# Fitting a helical minibinder to a Knr4/Smi1-like protein

How does a small protein cover a surface where aromatic rings lie among acidic side chains? Burying a ring is usually favorable, while taking water away from a carboxylate is costly. That is the problem posed by this site on a Knr4/Smi1-like domain-containing protein from Bacillales, a site built mostly from loops and strands.

Target sequence: MMDYELLKERIEIITSRIKEIGGEVQEVCIDEPSSLEKIIQVEKKLGVKLPNSFKKVLLEFSGNFSLRWFLPDDMELPNEFREIFCGTPHWSLESLSEFEKERKDWIDTVFPNPEDEYDIVWHNKLAFCEVGNGDYLAFDMQDNIDAPIIYLSHEDGEGHGYKIANNFIEFIDNWSRIAFVGCEDWQWLPFTTSLESGVNPDDEPAKKFRNWLGLNI

Starting minibinder, 93 residues: SGLAKAVAKEAQFPLMYLVHKVEFEGDEVDNPELKAKFKALKKETLAYIDALLAEAKKIDEAGDLEGYKKMAKDAAVRTEELLKELQKIYDAI

Predicted complex (target, then binder):
Amino acid sequence: MMDYELLKERIEIITSRIKEIGGEVQEVCIDEPSSLEKIIQVEKKLGVKLPNSFKKVLLEFSGNFSLRWFLPDDMELPNEFREIFCGTPHWSLESLSEFEKERKDWIDTVFPNPEDEYDIVWHNKLAFCEVGNGDYLAFDMQDNIDAPIIYLSHEDGEGHGYKIANNFIEFIDNWSRIAFVGCEDWQWLPFTTSLESGVNPDDEPAKKFRNWLGLNI
Amino acid sequence: SGLAKAVAKEAQFPLMYLVHKVEFEGDEVDNPELKAKFKALKKETLAYIDALLAEAKKIDEAGDLEGYKKMAKDAAVRTEELLKELQKIYDAI
């Protein structure tokens, strides 16, 4: 069971600290939860069932979420975090159709061969978050009950095919503990140890990052 | 190994930073012409980054030191041009 009040508290701690150190908070959007009727309509349009953990968050927390913050332009970061510059996680029920259209276009034009080790990562997924560089975060739709989150790179990204989390609830819980860093692979890769590890908020990189930022989360 | 890739990533970071800044601020502006300019420039910027990463891969795989030096010099010029164009849009917000 996800503690949504703790999640809101972490968001306030993160955004307040970013402002305190001279950064910028451009957007905090936590719209009302969606409805089962709207979810069913989207599932019919897409021809898939949404992963259970994603449905729960849409129904219990928010149907449209966006958090956008930036570190100060001139901040010096420790070497291991020097490519982190923003936090930009987002998801919405309304955006799924657009992202799925884009993912299918990538398959049709660039990644058509499911026998290819690179191409197959794009197949049988449900994209839920567009990354700023043209990559995607997506559910791996191999399991009809729930789905892990996999990174889809359009251009040889180091995070291509990495599992980010075992399900959507784990994703938001863990990501909130690394300050909701941006979704480009170079921003969250420091918090992983392998293709299958996922982002780990309890390992030394995440502890160092929180201590460096002065976050008690 | 990885020298050209490092140059490409060094270009990618500031370009992506500014793309993010412009996109967020631009979303709130009721200016269709500015939004269209940004959409076109974002597409151009992302395509440039992709081409740079692909070139870097070929240079590093071949061990092409002269190609690396030329790429680093050319990338410095083109990256600066794109940053200035993105900055112009940001300033117009």

The binder's first helix lies across target residues F70, F85 and W186, with the target's acidic D73, E83 and E184 close by. Its second helix reaches the target loops around N133 and H154. All structures and binding outcomes here are computed, and none has been measured. Each mutant is made from, and compared with, the parent sequence, meaning the best design up to that point.

## Helix 2 and the far end of helix 1

What happens when L46Q puts an amide on helix 2? The mutant comes out behind in the prediction. Binder L46 only grazes target G132 and N133, whereas glutamine hydrogen bonds to the G132 backbone and rests against N133. Elsewhere, binder K9 gains a salt bridge to target E83, but binder Y17 loses its hydrogen bond to target D73 and binder H20 stops packing against target E184. Those losses may outweigh the gains, and the starting design remains the parent sequence.

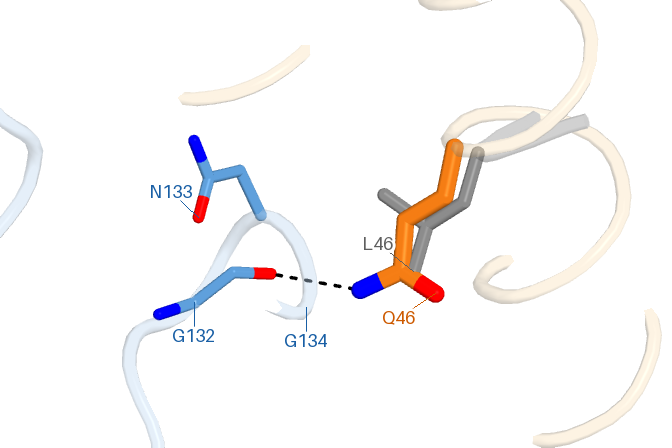
L46Q beside target G132, N133 and G134, with the old side chain gray, the new one orange and target residues blue. Here and below, any dashes link polar atoms that lie close in one sampled model; a bond that most other predictions lack is treated as absent in the text.

How do F24L and Y90M fare together? They are predicted to weaken binding greatly. Binder F24 lies against target strand residues Q26, R68 and F70, while Y90, on the binder's third helix, has no lasting contact. The mutant cannot be placed reliably on the target. Loss of the F24 ring is a plausible cause, though the two mutations are not separated.

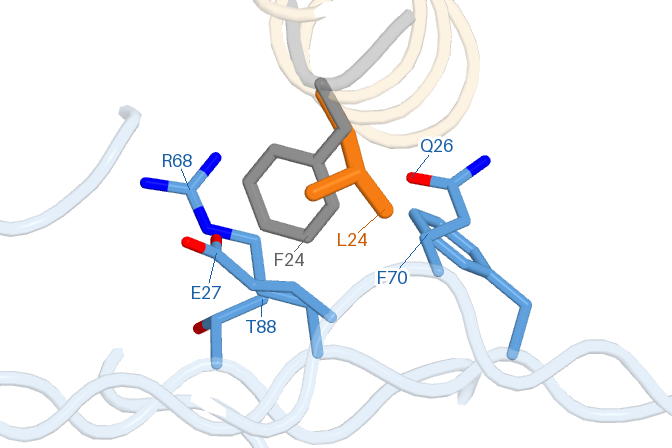
F24L laid onto the parent's pose, near target Q26, R68 and F70.

What about a small polar residue on helix 2, with L46S? This mutant falls far behind in the prediction. Leucine's light touch on target G132 and N133 gives way to an uncertain binding position. So slight a contact hardly explains the result, but since glutamine also does poorly, leucine may help support the binder's own fold.

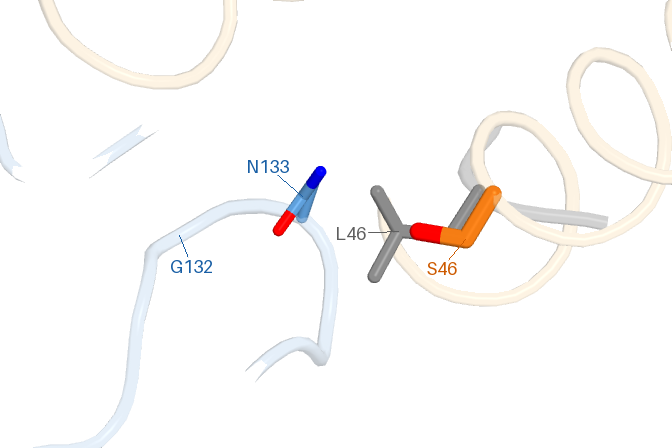
L46S next to target G132 and N133.

## The middle of helix 1

What follows from replacing two aromatic residues with F13L and Y17K? The pair comes out ahead in the prediction, and this mutant becomes the parent sequence. Binder L13 keeps phenylalanine's contact with target E83 and also reaches target F85. Binder K17 stays against F85, gives up tyrosine's contact with target F70, and turns the hydrogen bond to target D73 into a salt bridge.

Lysine plausibly suits this spot because it offers a hydrocarbon stem to the ring and a positive tip to the acid, although neither mutation can be credited alone. Binder K9 also pairs with target E83, while binder H20 loses packing against target C86 and E184.

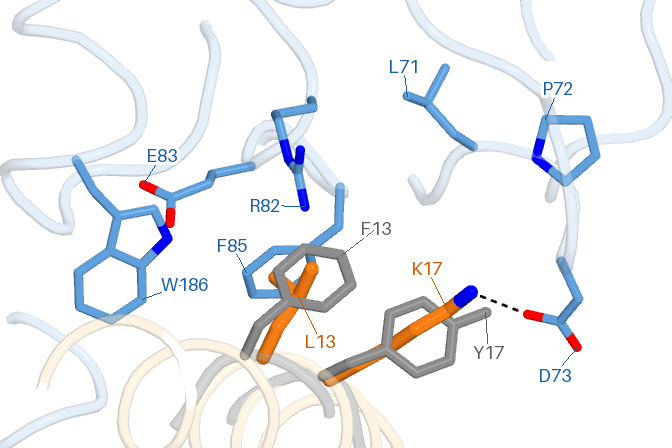
F13L and Y17K with target D73, E83 and F85.

What if L13F restores the phenylalanine while H20D introduces an acid? Predicted binding weakens sharply. In the parent sequence, L13 meets target E83 and F85, and H20 nestles against target F70, F85 and T88 while hydrogen bonding to target E184. The mutant has no dependable placement, and either mutation could contribute.

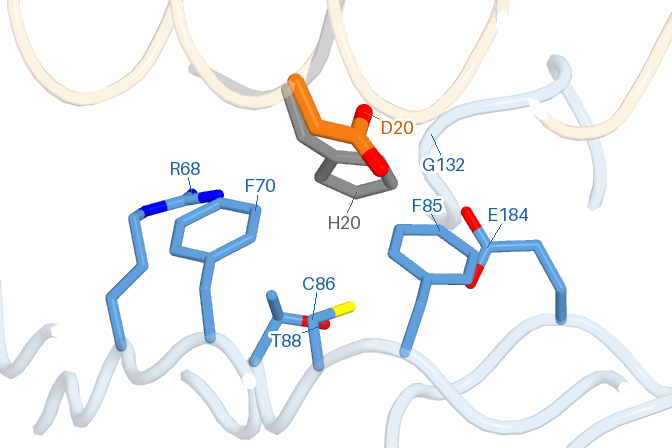
H20D laid onto the parent's pose, among target F70, F85, T88 and E184.

And H20D alone? It, too, lands far behind in the prediction. Aspartate still touches target F70, but loses target F85 and T88 and puts a negative charge beside target E184, formerly histidine's hydrogen bond partner. Repulsion and poorer packing are the likely costs.

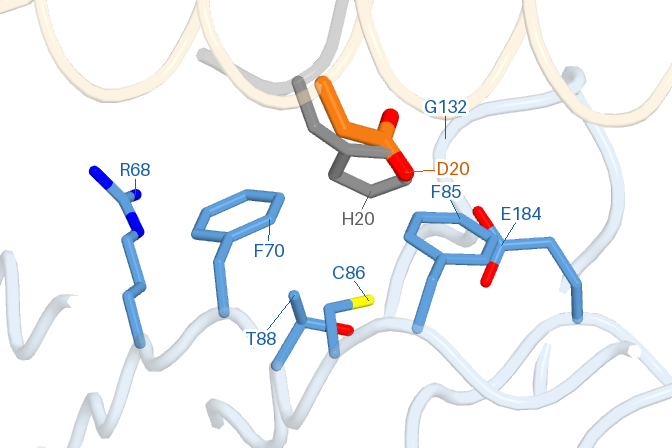
H20D with target F70, F85, T88 and E184.

## The binding face of helices 1 and 2

How does the binder respond to F24D with K42T? The combination is predicted to weaken binding severely, and no clear bound arrangement emerges. Binder F24 now sits against target Q26, E27 and R68, whereas binder K42, on helix 2, merely brushes target G132. Trading a broad ring for a short acid near target E27 seems the likelier problem, though K42T may share in it.

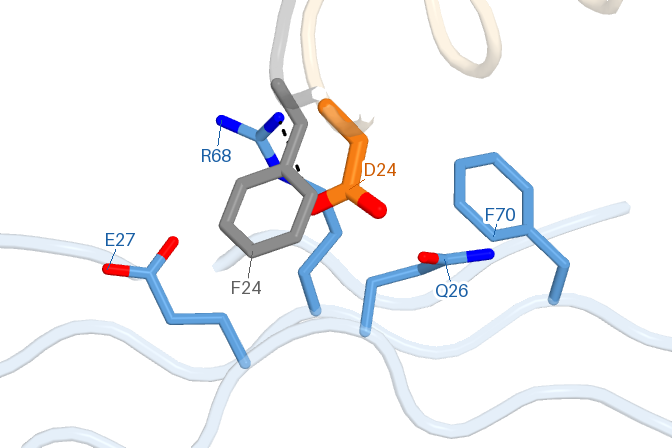
F24D near target Q26, E27, R68 and F70.

What does a longer acid, H20E, do alongside I49L? The prediction puts this mutant far behind. Glutamate keeps histidine's contacts with target F70 and F85, but loses target T88 and faces target E184 with a like charge. Binder position 49 makes no persistent contact with either side chain. Binder D27 gains a salt bridge to target R68, while binder K17 loses its bridge to target D73. Extra length apparently does not make up for the charge.

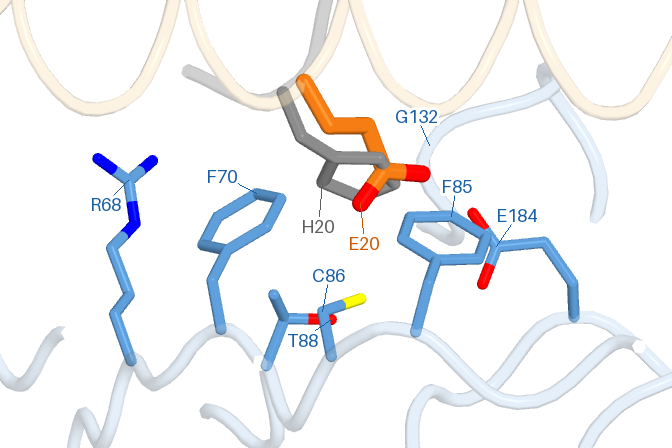
H20E among target F70, F85, T88 and E184.

Where do M16W and K21V leave the design? They leave it far behind in the prediction, without a reliable position on the target. Binder M16 fits against target G132, N133 and W186, and binder K21 lies along target F70 while forming salt bridges to target E24 and D73. Tryptophan may be too bulky for methionine's place, and valine cannot make those bridges. Their separate effects are unknown.

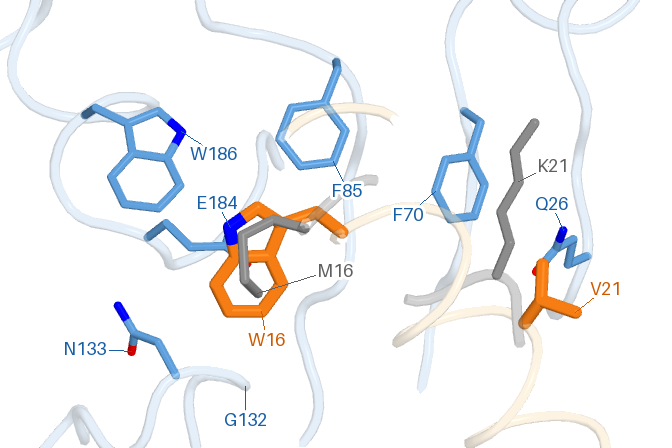
M16W and K21V with target F70, G132, N133 and W186.

What comes of the smaller hydrophobic residues in L13A and F24I? Binding is predicted to be much weaker, and the mutant's placement is uncertain. Alanine probably cannot span target E83 and F85 as leucine does. Isoleucine lacks the flat face that phenylalanine presents to target Q26, E27 and R68, so packing could suffer at both positions.

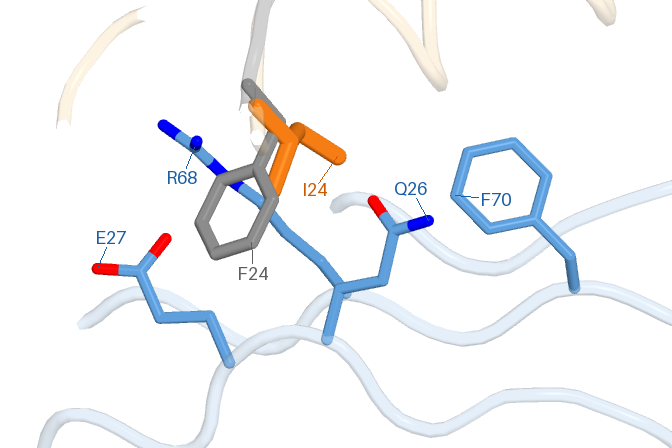
F24I beside target Q26, E27 and R68.

What is the effect of K21F, which brings a ring near target F70? On its own, this mutation is predicted to weaken binding greatly, leaving no well-defined complex. Lysine already lies against F70 and also pairs with target E24 and D73. Phenylalanine offers those acids no countercharge, which suggests that hydrophobic contact alone is insufficient here.

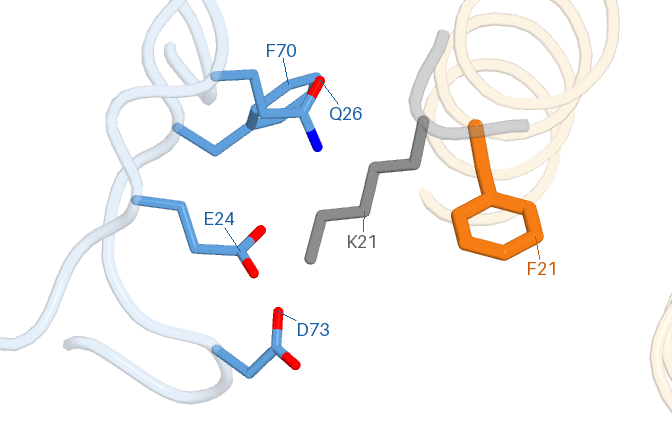
K21F laid onto the parent's pose, near target E24, F70 and D73.

## Helix 1 from end to end

How do K5L and K9F affect the first turns of the helix? The mutant finishes far behind in the prediction. Binder K5 and K9 form salt bridges to target E158 and E83, respectively, and neither hydrophobic replacement finds a steady partner. Charge pairing appears to help hold this end against the target's loops.

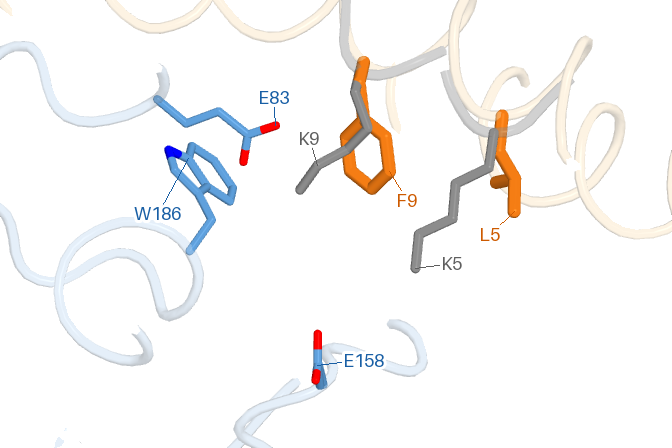
K5L and K9F with target E83, E158 and W186.

What about K5N combined with F24V? This pair comes out behind in the prediction. Asparagine loses lysine's salt bridge to target E158, and valine keeps contact with target Q26 and R68 but no longer reaches target E27. Either loss could account for the result.

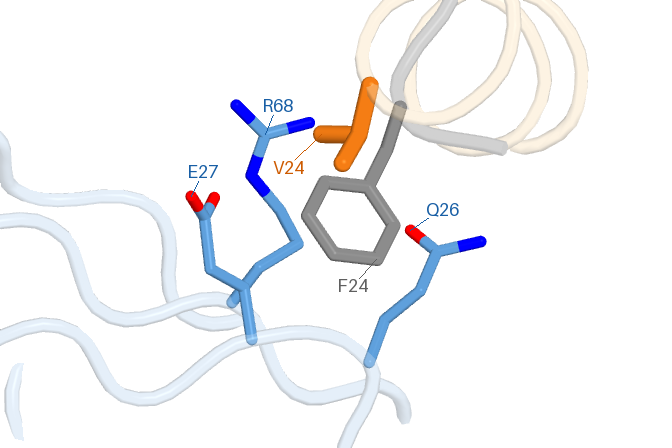
F24V beside target Q26, E27 and R68.

What happens with K17P? A large weakening of binding is predicted, with no trustworthy placement. Proline removes the side chain that pairs with target D73 and leans on target F85. It also lacks the backbone hydrogen needed for helical hydrogen bonding, so it may distort the main binding helix.

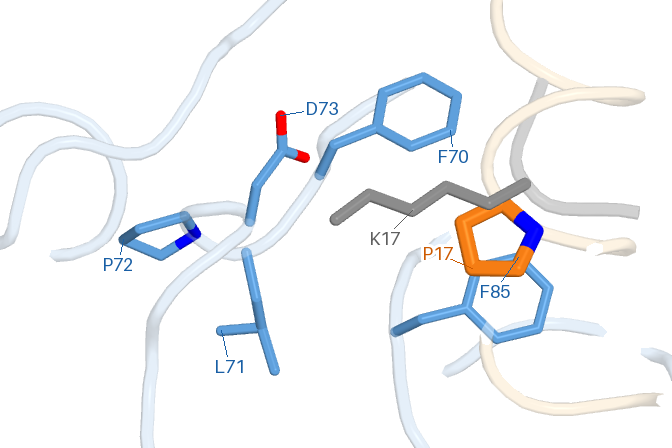
K17P near target F70, D73 and F85.

How does an added positive charge, Q12R, fare? It is predicted to strengthen binding, and it joins F13L and Y17K in the parent sequence. Glutamine rests against target W186, and arginine keeps that contact while adding a salt bridge to target E83. Binder M16 also gains contact with target F85. Like binder K17, arginine seems to serve an aromatic neighbor and an acidic one at once.

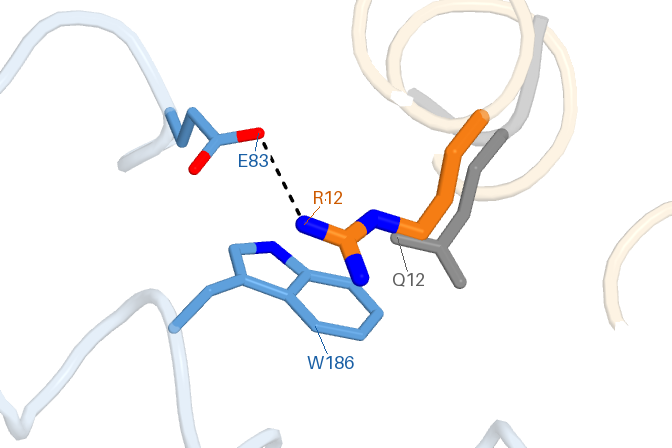
Q12R with target E83 and W186.

## Around target E184 and the neighboring strands

What does H20D do with R12 in place? It comes out behind in the prediction, by a smaller margin than before. The new residue makes a backbone hydrogen bond with target R68 and still touches target F70. However, histidine's contacts with target F85 and T88 are gone, and its hydrogen bond to target E184 again becomes a probable repulsion.

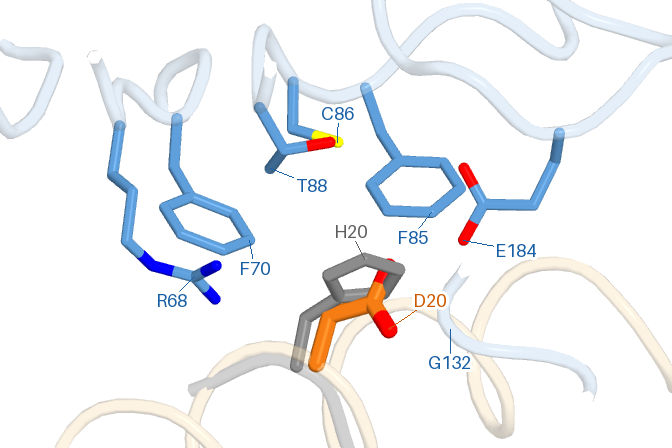
H20D with target R68, F70, F85 and E184.

And L13F with H20D in this parent sequence? Together they fall far behind in the prediction. Binder F13 touches target E83 and F85, just as leucine does. Binder D20 has the backbone hydrogen bond with target R68 and meets target F70 and F85, but remains close to target E184. Comparison with H20D alone suggests that leucine is preferable at position 13 in this setting, although the contacts do not show why.

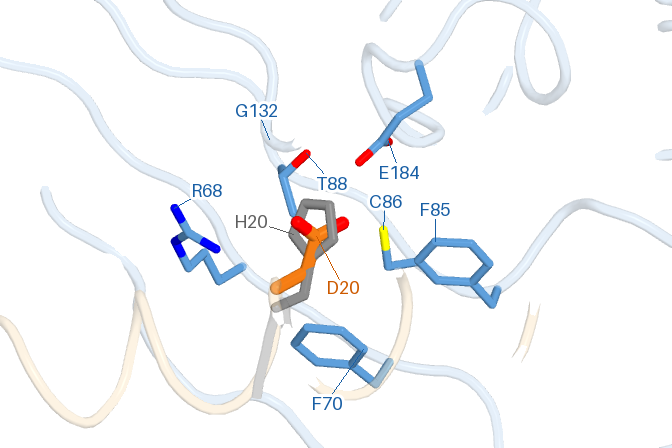
H20D among target R68, F70, F85 and E184.

What changes when E25Y removes an acid facing the target's strands? Predicted binding stays about level, so the parent sequence is kept. Binder E25 sits near the like charge of target E24 but hydrogen bonds to target Q26, which tyrosine only skims. Relief from repulsion may offset the lost bond. Binder K9, M16 and H20 gain contacts with target E158, E184 and C86, respectively, without a clear net benefit.

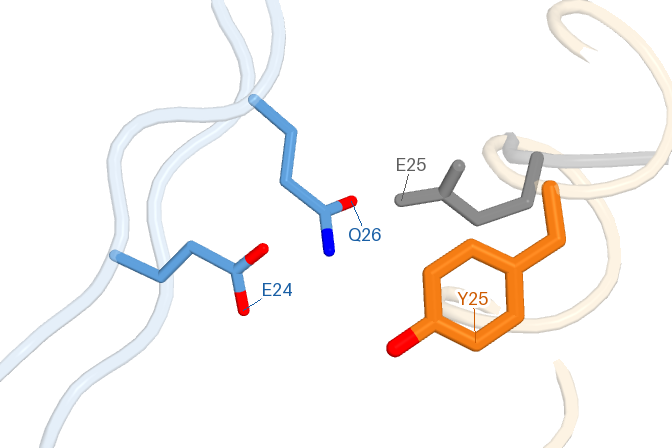
E25Y beside target E24 and Q26.

## The whole interface

The best design carries Q12R, F13L and Y17K. It comes out far ahead of the starting design in the prediction, and its interface is modelled with confidence.

Final sequence: SGLAKAVAKEARLPLMKLVHKVEFEGDEVDNPELKAKFKALKKETLAYIDALLAEAKKIDEAGDLEGYKKMAKDAAVRTEELLKELQKIYDAI

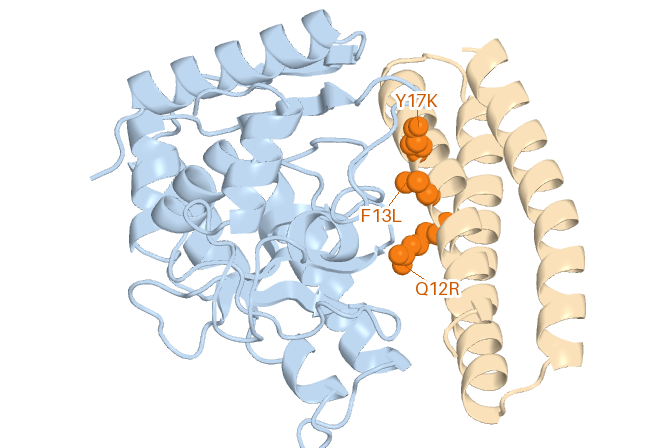
The final complex, with the target pale blue, the binder pale orange and the side chains changed by Q12R, F13L and Y17K as orange spheres.

What does this target want from a binder? The predictions favor a helix whose long, positive side chains lie against aromatic rings and end at acids. Binder R12 does this with target W186 and E83, binder K17 with target F85 and D73, and binder K21 with target F70 and D73. Binder K5 extends the charge pairing to target E158.

Among these charges, the favored binder has leucine at 13 and methionine at 16 for packing, histidine at 20 to hydrogen bond with target E184, and phenylalanine at 24 against the target's strands. The evidence for positions 5, 13, 16 and 24 comes only from paired mutations and is less certain. On helix 2, leucine is preferred at 46 over either polar replacement.

The predictions argue against an acid at binder position 20, proline within helix 1, and hydrophobic replacements for the lysines that pair with target acids. More tentatively, they also disfavor enlarging binder M16 or giving up the ring of binder F24.